The target was subunit IIA of a PTS lactose/cellobiose transporter from Erysipelotrichaceae: MNKEECQLIACSVIANAGSAYDCFISAVKEADKGAFEAAENLMKNGDEYLLNAHRAQTDLLNAEMRGEEIPIGILMVHAQDHFMHAMTYKQSAADLIRLYKKMEGVKE

The starting design was a 69-residue minibinder: QPFFDWDEFSPEEKALFRELDPVAREVARLAEESEEGGVDNAEAIERLLRRIERIERKLERAAERRAAQ

Folding the sequences together gives this model.
Amino acid sequence: MNKEECQLIACSVIANAGSAYDCFISAVKEADKGAFEAAENLMKNGDEYLLNAHRAQTDLLNAEMRGEEIPIGILMVHAQDHFMHAMTYKQSAADLIRLYKKMEGVKE
Amino acid sequence: QPFFDWDEFSPEEKALFRELDPVAREVARLAEESEEGGVDNAEAIERLLRRIERIERKLERAAERRAAQ
């Protein structure tokens, strides 16, 4: 895998993880207002962005399994940090939404 | 501790990562546009990748300054 291919994958991961994070942040804000259907839709949209980021990472894994050298640099490391941050926040967002539902008396 | 603990980065490094993110997002947008519609964004992508490389070099120097303290 050449350097440009790796940079494009890293940019894709950064963009999709960032969009997922934005969705999860917005979902919590909608739940705070009591807009729980909107919050759930935003959580689903965030999950789709995380799936896109994961697919981009799978291309790296497949290349490594074929024995290709992967030119890992700061950009790719930063991309993984974004991905893990979005994944971690997803769980917090889900927990916060559940708490807001309980505060409003919404049955699950 | 993970190698990339955000709290361990200097303010200079944090600012450079914040500068990097919108550039990376624009690269991804342009690449997707080329795949969907046949729009040739190769020159624009190349310019943005060079900008990313300059930011990466600044990050390397900032990390060296932090480690020297």

The site was a largely helical surface on the target. It offered the nonpolar side chains of L8, C11, I14, A15, I74, L75 and V77, alongside polar groups that included K3, E4, Q7, D22, H78 and H82. The binder faced it with two helices, the first running past the target's histidines and C11, and the second past K3, Q7, I74 and L75. Every structure and outcome here came from computational prediction, and none was checked by experiment.

Each variant carried one mutation in the binder and was compared with the running best, initially the starting design.

A24M was predicted to make binding weaker. In the binder's first helix, A24 had rested against the target's C11 and I14. Methionine kept both contacts and also reached A10 and L75, but binder E56 lost its hydrogen bond to the L75 backbone, and binder D21 and L59 lost packing against H82 and I74, respectively. The larger side chain probably acted as a wedge, adding contacts of its own while displacing others.

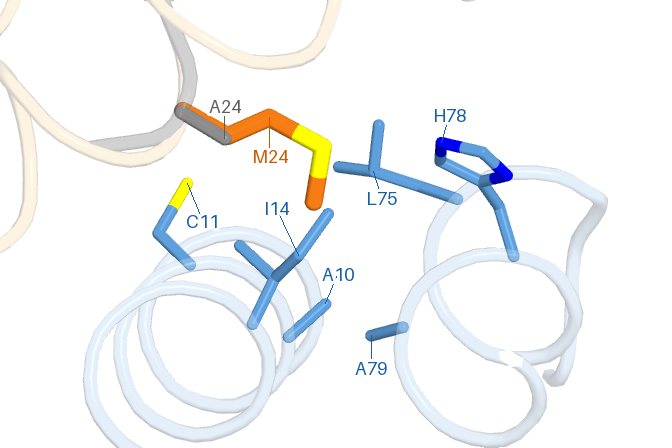
Binder mutation A24M near target A10, C11, I14, L75, H78 and A79, with the old side chain in gray, the new one in orange and the target's residues in blue. In every panel, a dashed line is a polar contact in that particular model; only those that persist from model to model count as bonds in the text.

The complex formed with the L20T variant was predicted to be far looser than with the running best. One helical turn before A24, leucine had lain against the target's L75 and H78, whereas the shorter, more polar threonine only grazed H78. Packing also slipped at binder D21, A28 and L49, and a new salt bridge from binder E56 to target K3 did not compensate. Leucine's reach and hydrophobic bulk seemed to help seat the whole helix.

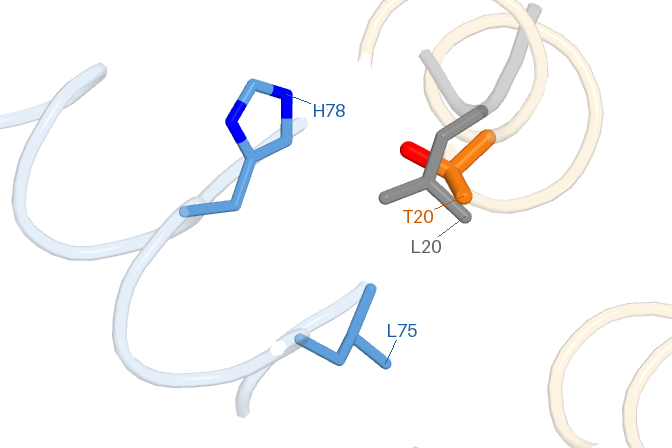
Binder mutation L20T beside target L75 and H78.

The A28G variant's modelled affinity was lower than that of the running best. The alanine methyl group had touched the target's C11, while glycine made only faint contact with C11, S12 and A15. Binder A24 also came away from C11, and D21 stopped packing against H82. Glycine removes nonpolar surface and makes a helix more flexible, and either effect could have contributed.

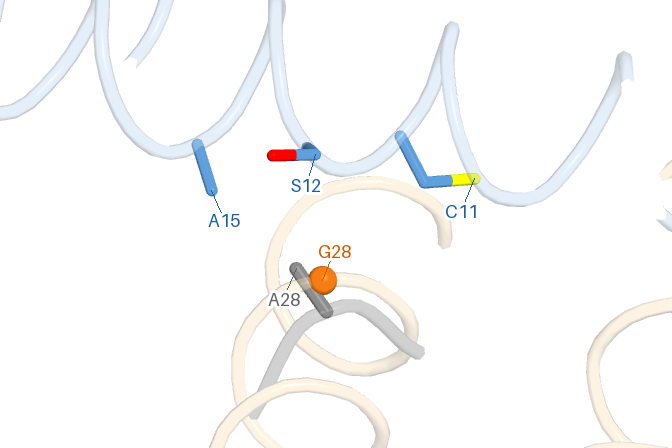
Binder mutation A28G beside target C11, S12 and A15.

Relative to the running best, F4M strengthened the predicted association with the target. F4, in the loop near the binder's N-terminus, had leaned on the target's V77, but methionine found no lasting partner. The contacts therefore did not explain the gain, though they suggested that an aromatic ring was dispensable here. The F4M variant became the running best.

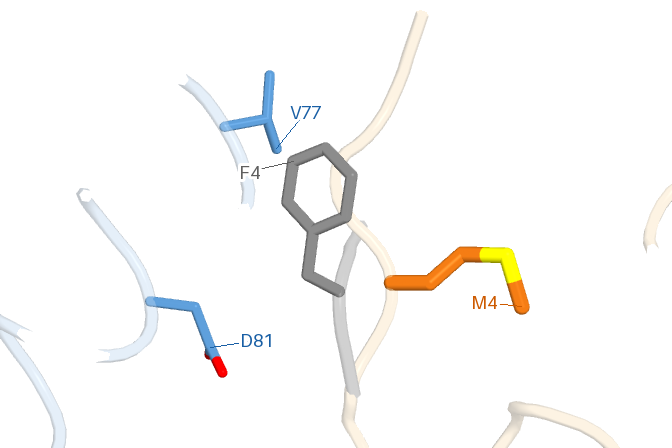
Binder mutation F4M with target V77 and D81.

Introducing L59I into the binder left its predicted affinity essentially unchanged. At this position in the second helix, leucine and isoleucine both lay against the target's I74, as suits two hydrophobic residues of equal size. The backbone of binder F17 gained a hydrogen bond to H78 and binder E56 gained contact with I74, while binder A28 left C11. These shifts brought no net advantage, and leucine was retained.

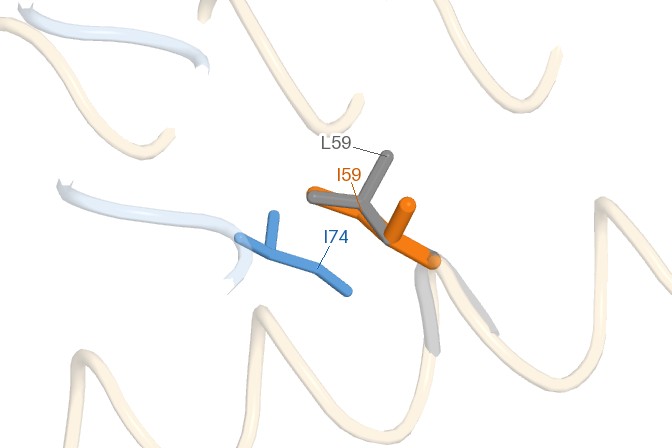
Binder mutation L59I next to target I74.

F3P made no appreciable difference to predicted binding. In the running best, the binder's loop residue F3 lay against the target's V77, and proline had no consistent contact with the target. Losing the ring at no evident cost suggested that this patch of packing contributed little. The mutation was not kept.

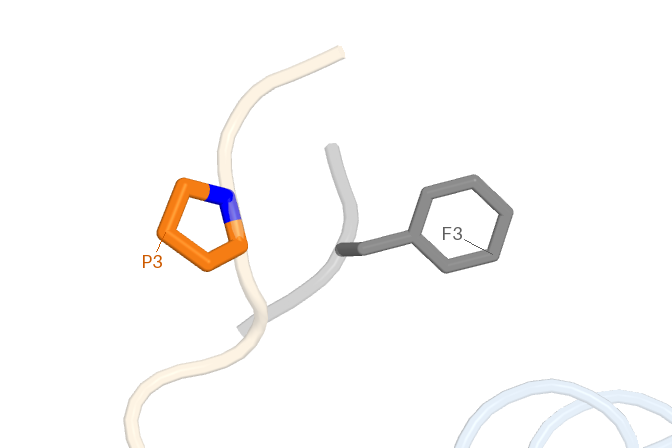
Binder mutation F3P, with the old binder superimposed on the new pose and no target residue near enough to draw.

With R25M, the modelled complex was about as tight as with the running best. In the starting design, this first-helix arginine had formed a salt bridge with the target's D22, but in the running best it simply rested on A15. Methionine did the same. Its uncharged chain could apparently stand in for the nonpolar stem of arginine, so the charge seemed unnecessary. R25 stayed in place.

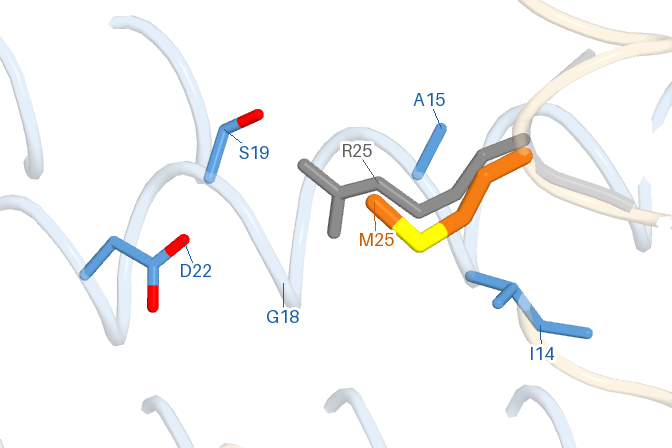
Binder mutation R25M with target I14, A15, G18, S19 and D22.

Compared with the running best, the I45M variant had a lower predicted affinity. I45, in the second helix, had only brushed the target's L8, and the longer methionine settled against it. Binder R25 also gained contact with G18, but binder E53 lost its hydrogen bond to Q7 and A28 lost contact with C11. As with A24M, better local packing may have come at the expense of the fit elsewhere.

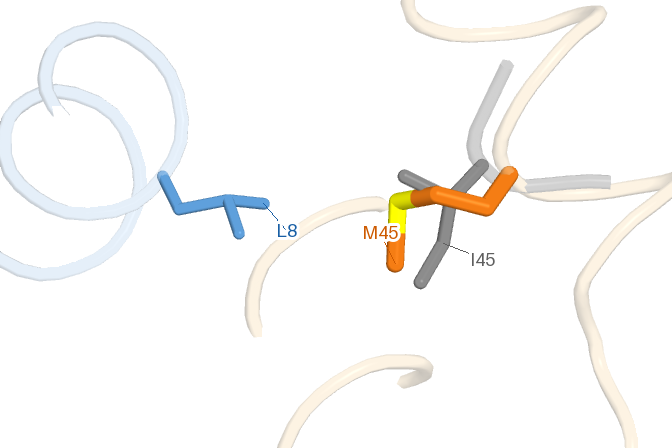
Binder mutation I45M beside target L8.

F3Y did not noticeably alter the computed association relative to the running best. Tyrosine adds a hydroxyl group to the phenylalanine ring, yet it neither held the contact with the target's V77 nor found a stable polar partner. Together with F3P, this suggested that the loop position was indifferent to quite different side chains. Phenylalanine remained.

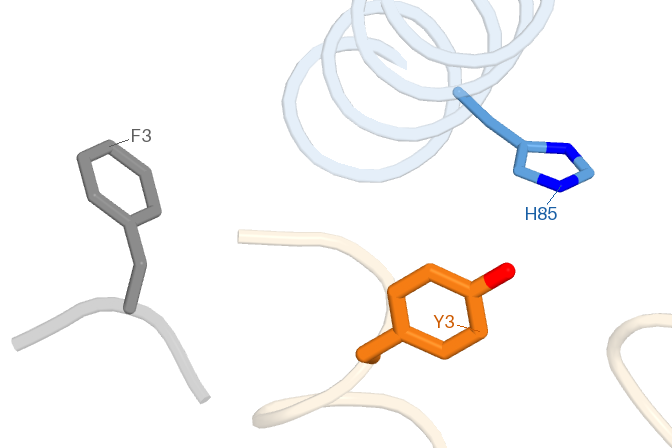
Binder mutation F3Y near target H85, with the old binder superimposed on the new pose.

Introducing E56D sharply decreased the binder's predicted affinity. From the second helix, E56 had made a hydrogen bond to the backbone of the target's L75. Aspartate carries the same charge but is one methylene group shorter, and it lost that bond, only skimming I74 and L75. Binder F3 picked up contact with Q80 and R25 with G18, while A28 lost C11. A backbone partner has little freedom to move toward a side chain, so reach was probably decisive.

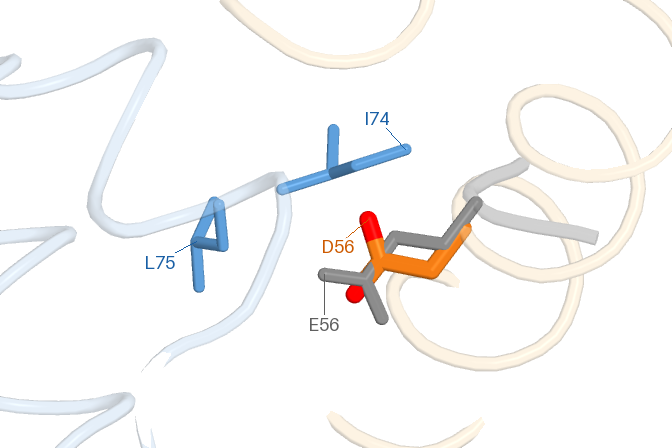
Binder mutation E56D beside target I74 and L75.

P22A was predicted to make binding stronger. Neither proline nor alanine at this first-helix position maintained contact with the target. Elsewhere, binder R25 gained packing against G18 and E56 against I74, while A28 lost contact with C11. Proline cannot donate a backbone hydrogen bond and tends to distort helices, so alanine may have steadied the stretch carrying L20, D21 and A24. The mutation was carried forward, making F4M/P22A the running best.

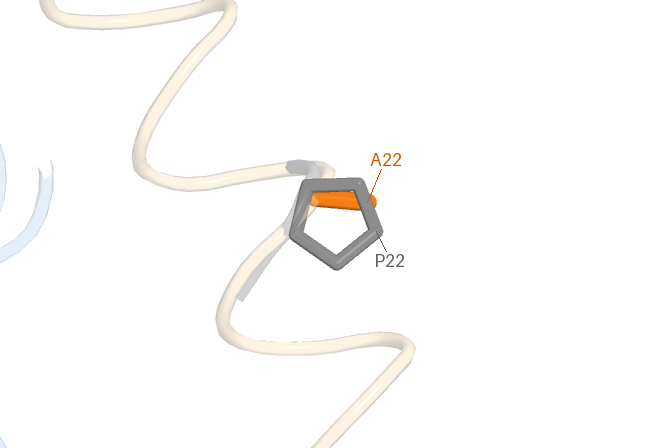
Binder mutation P22A, with no target residue near enough to draw.

On this new background, the complex bearing F3P was predicted to be no tighter or looser than with the running best. F3 now lay against the target's D81 instead of V77, and proline again formed no persistent contact. Binder R25 also lost its contact with G18. A ring that changed partners and could be removed without penalty was unlikely to be an anchor. The running best was unchanged.

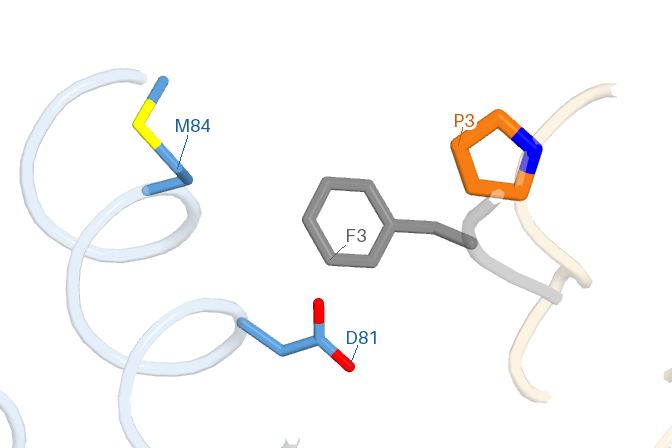
Binder mutation F3P with target D81 and M84.

The R61E variant's predicted affinity was about the same as that of the running best. The mutation reversed a charge in the second helix, but neither side chain engaged the target in a sustained way, and the only contact lost was between binder R25 and G18. The position was probably too far from the interface for its charge to matter. Arginine was kept.

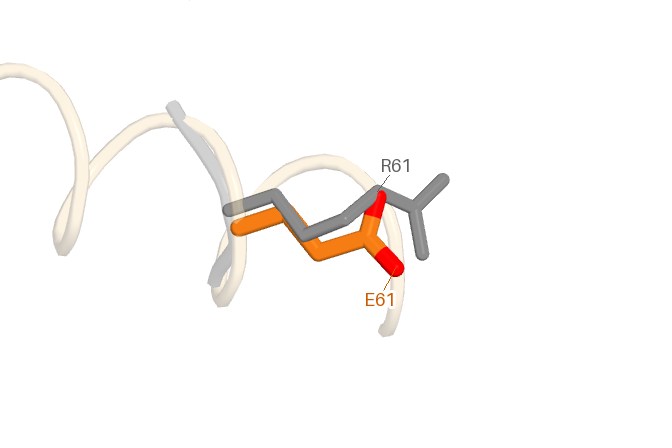
Binder mutation R61E, with no target residue close enough to appear.

Relative to the running best, E46D left the modelled association much as it was. E46, in the second helix, had no regular partner on the target. Aspartate sat near the target's E4, placing two negative charges together, while binder F3 regained contact with V77. Any repulsion was apparently mild, perhaps because water screened it. The mutation was not adopted.

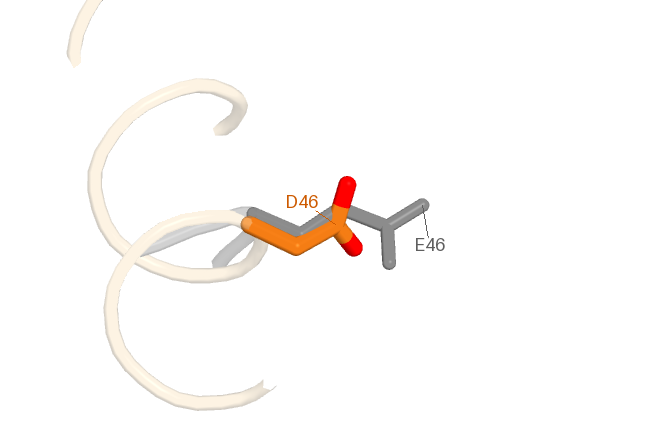
Binder mutation E46D, with no target residue drawn.

Introducing D21L greatly decreased the predicted affinity. D21, in the first helix, had formed hydrogen bonds to the target's H78 and H82 and also nestled against H82. With leucine, the binder could no longer be placed reliably on the target, so no new contacts could be assigned. A carboxylate can accept hydrogen bonds from histidine rings and a hydrocarbon cannot, which suggested that these bonds helped fix the binder's orientation.

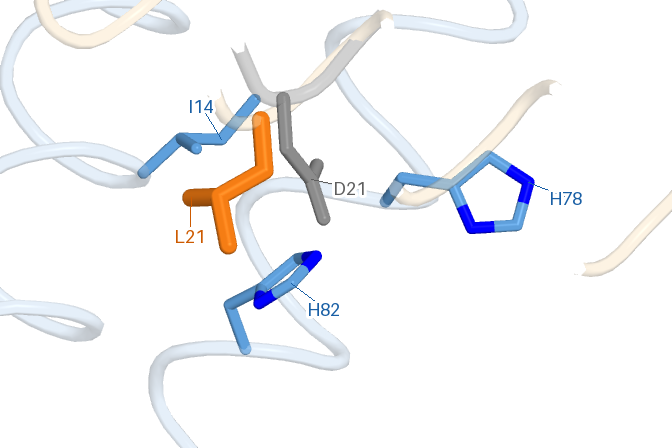
Binder mutation D21L with target I14, H78 and H82.

L59I, now added to F4M/P22A, made predicted binding neither stronger nor weaker. Isoleucine again took over leucine's contact with the target's I74, this time without changes elsewhere. On both backgrounds, the position seemed to accept either branching pattern in a nonpolar side chain of this size. L59 was retained.

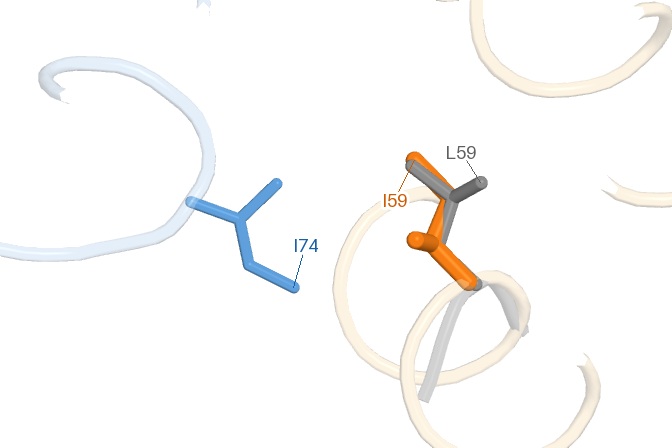
Binder mutation L59I against target I74.

The complex with the E56I variant was expected to be looser than with the running best. Glutamate had both lain against the target's I74 and bonded to the L75 backbone. Isoleucine packed against both residues but could not make the hydrogen bond. The predicted loss was less severe than for E56D on the earlier background, suggesting that nonpolar contact offered partial compensation. Of the three residues, only glutamate supplied both the reach and the hydrogen-bond acceptor.

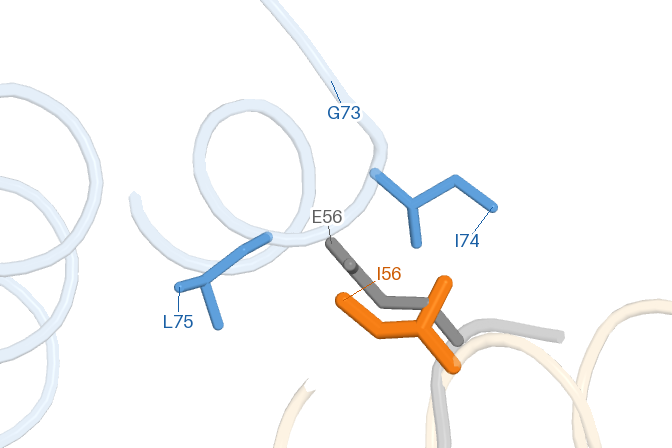
Binder mutation E56I with target G73, I74 and L75.

The E53D variant's computed affinity roughly matched that of the running best. E53, in the second helix, had formed a salt bridge with the target's K3 and a hydrogen bond with Q7. Aspartate preserved both, although binder R25 lost contact with G18. Shortening was probably tolerated here, unlike at position 56, because the partners had long, flexible side chains that could adjust. Glutamate stayed.

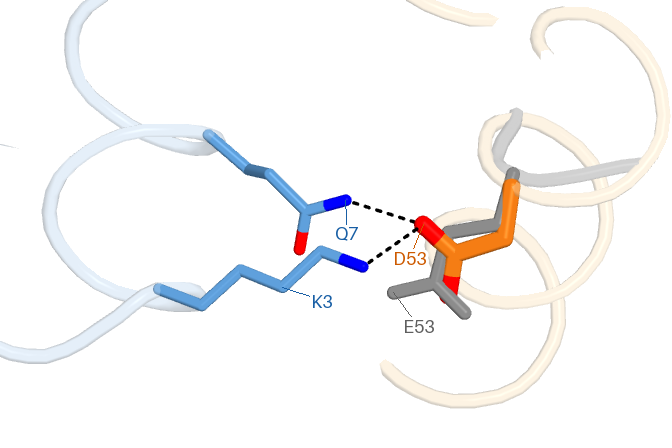
Binder mutation E53D with target K3 and Q7.

Relative to the running best, E53Y weakened the predicted association. Tyrosine lost both the salt bridge to the target's K3 and the hydrogen bond to Q7, keeping only a glancing contact with K3. Since either acidic residue had served and this bulky, neutral one did not, the carboxylate appeared to matter more than its exact distance from the helix.

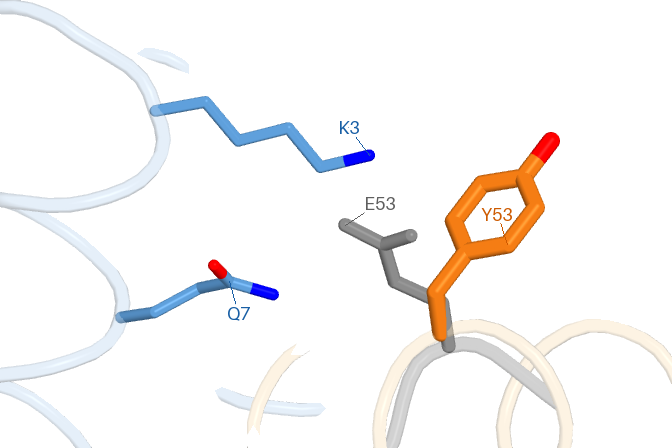
Binder mutation E53Y with target K3 and Q7.

The best design overall was F4M/P22A, which had a confidently modelled interface and was predicted to bind more tightly than the starting design: QPFMDWDEFSPEEKALFRELDAVAREVARLAEESEEGGVDNAEAIERLLRRIERIERKLERAAERRAAQ

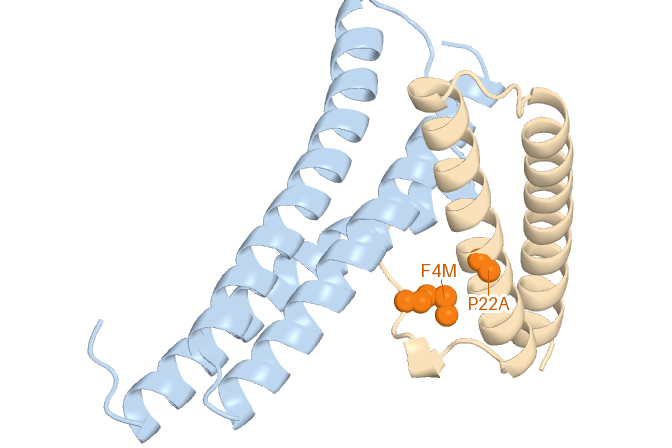
The whole final complex, with the target in pale blue, the binder in pale orange and the side chains that differ from the start as orange spheres.

For this target, the predictions favored a binder with precisely placed acidic groups around a closely fitted nonpolar patch. The largest predicted losses arose at binder D21, which bonded to the target's H78 and H82, at E56, which reached the L75 backbone, and at L20, which covered L75 and H78. These positions called for aspartate, glutamate and a full-sized hydrophobic side chain, respectively. Position 53 favored either acidic residue opposite the target's K3 and Q7, and position 59 accepted leucine or isoleucine against I74. Binder F17, V27, L49, I52 and E60 also contacted the target in the final model, but were never varied.

Near the target's C11, the predictions favored alanine at binder positions 24 and 28. They argued against lengthening residue 24 or 45 to methionine for extra contact, placing glycine at 28, shortening L20 or E56, or trading the carboxylates at 21, 53 and 56 for uncharged side chains. Positions 3, 25, 46 and 61 tolerated the substitutions tried. Methionine was favored over phenylalanine at position 4 and alanine over proline at 22, though neither held a contact with the target, so a favorable binder seemed to be one that preserved its anchors and gave them a regular helix to sit on.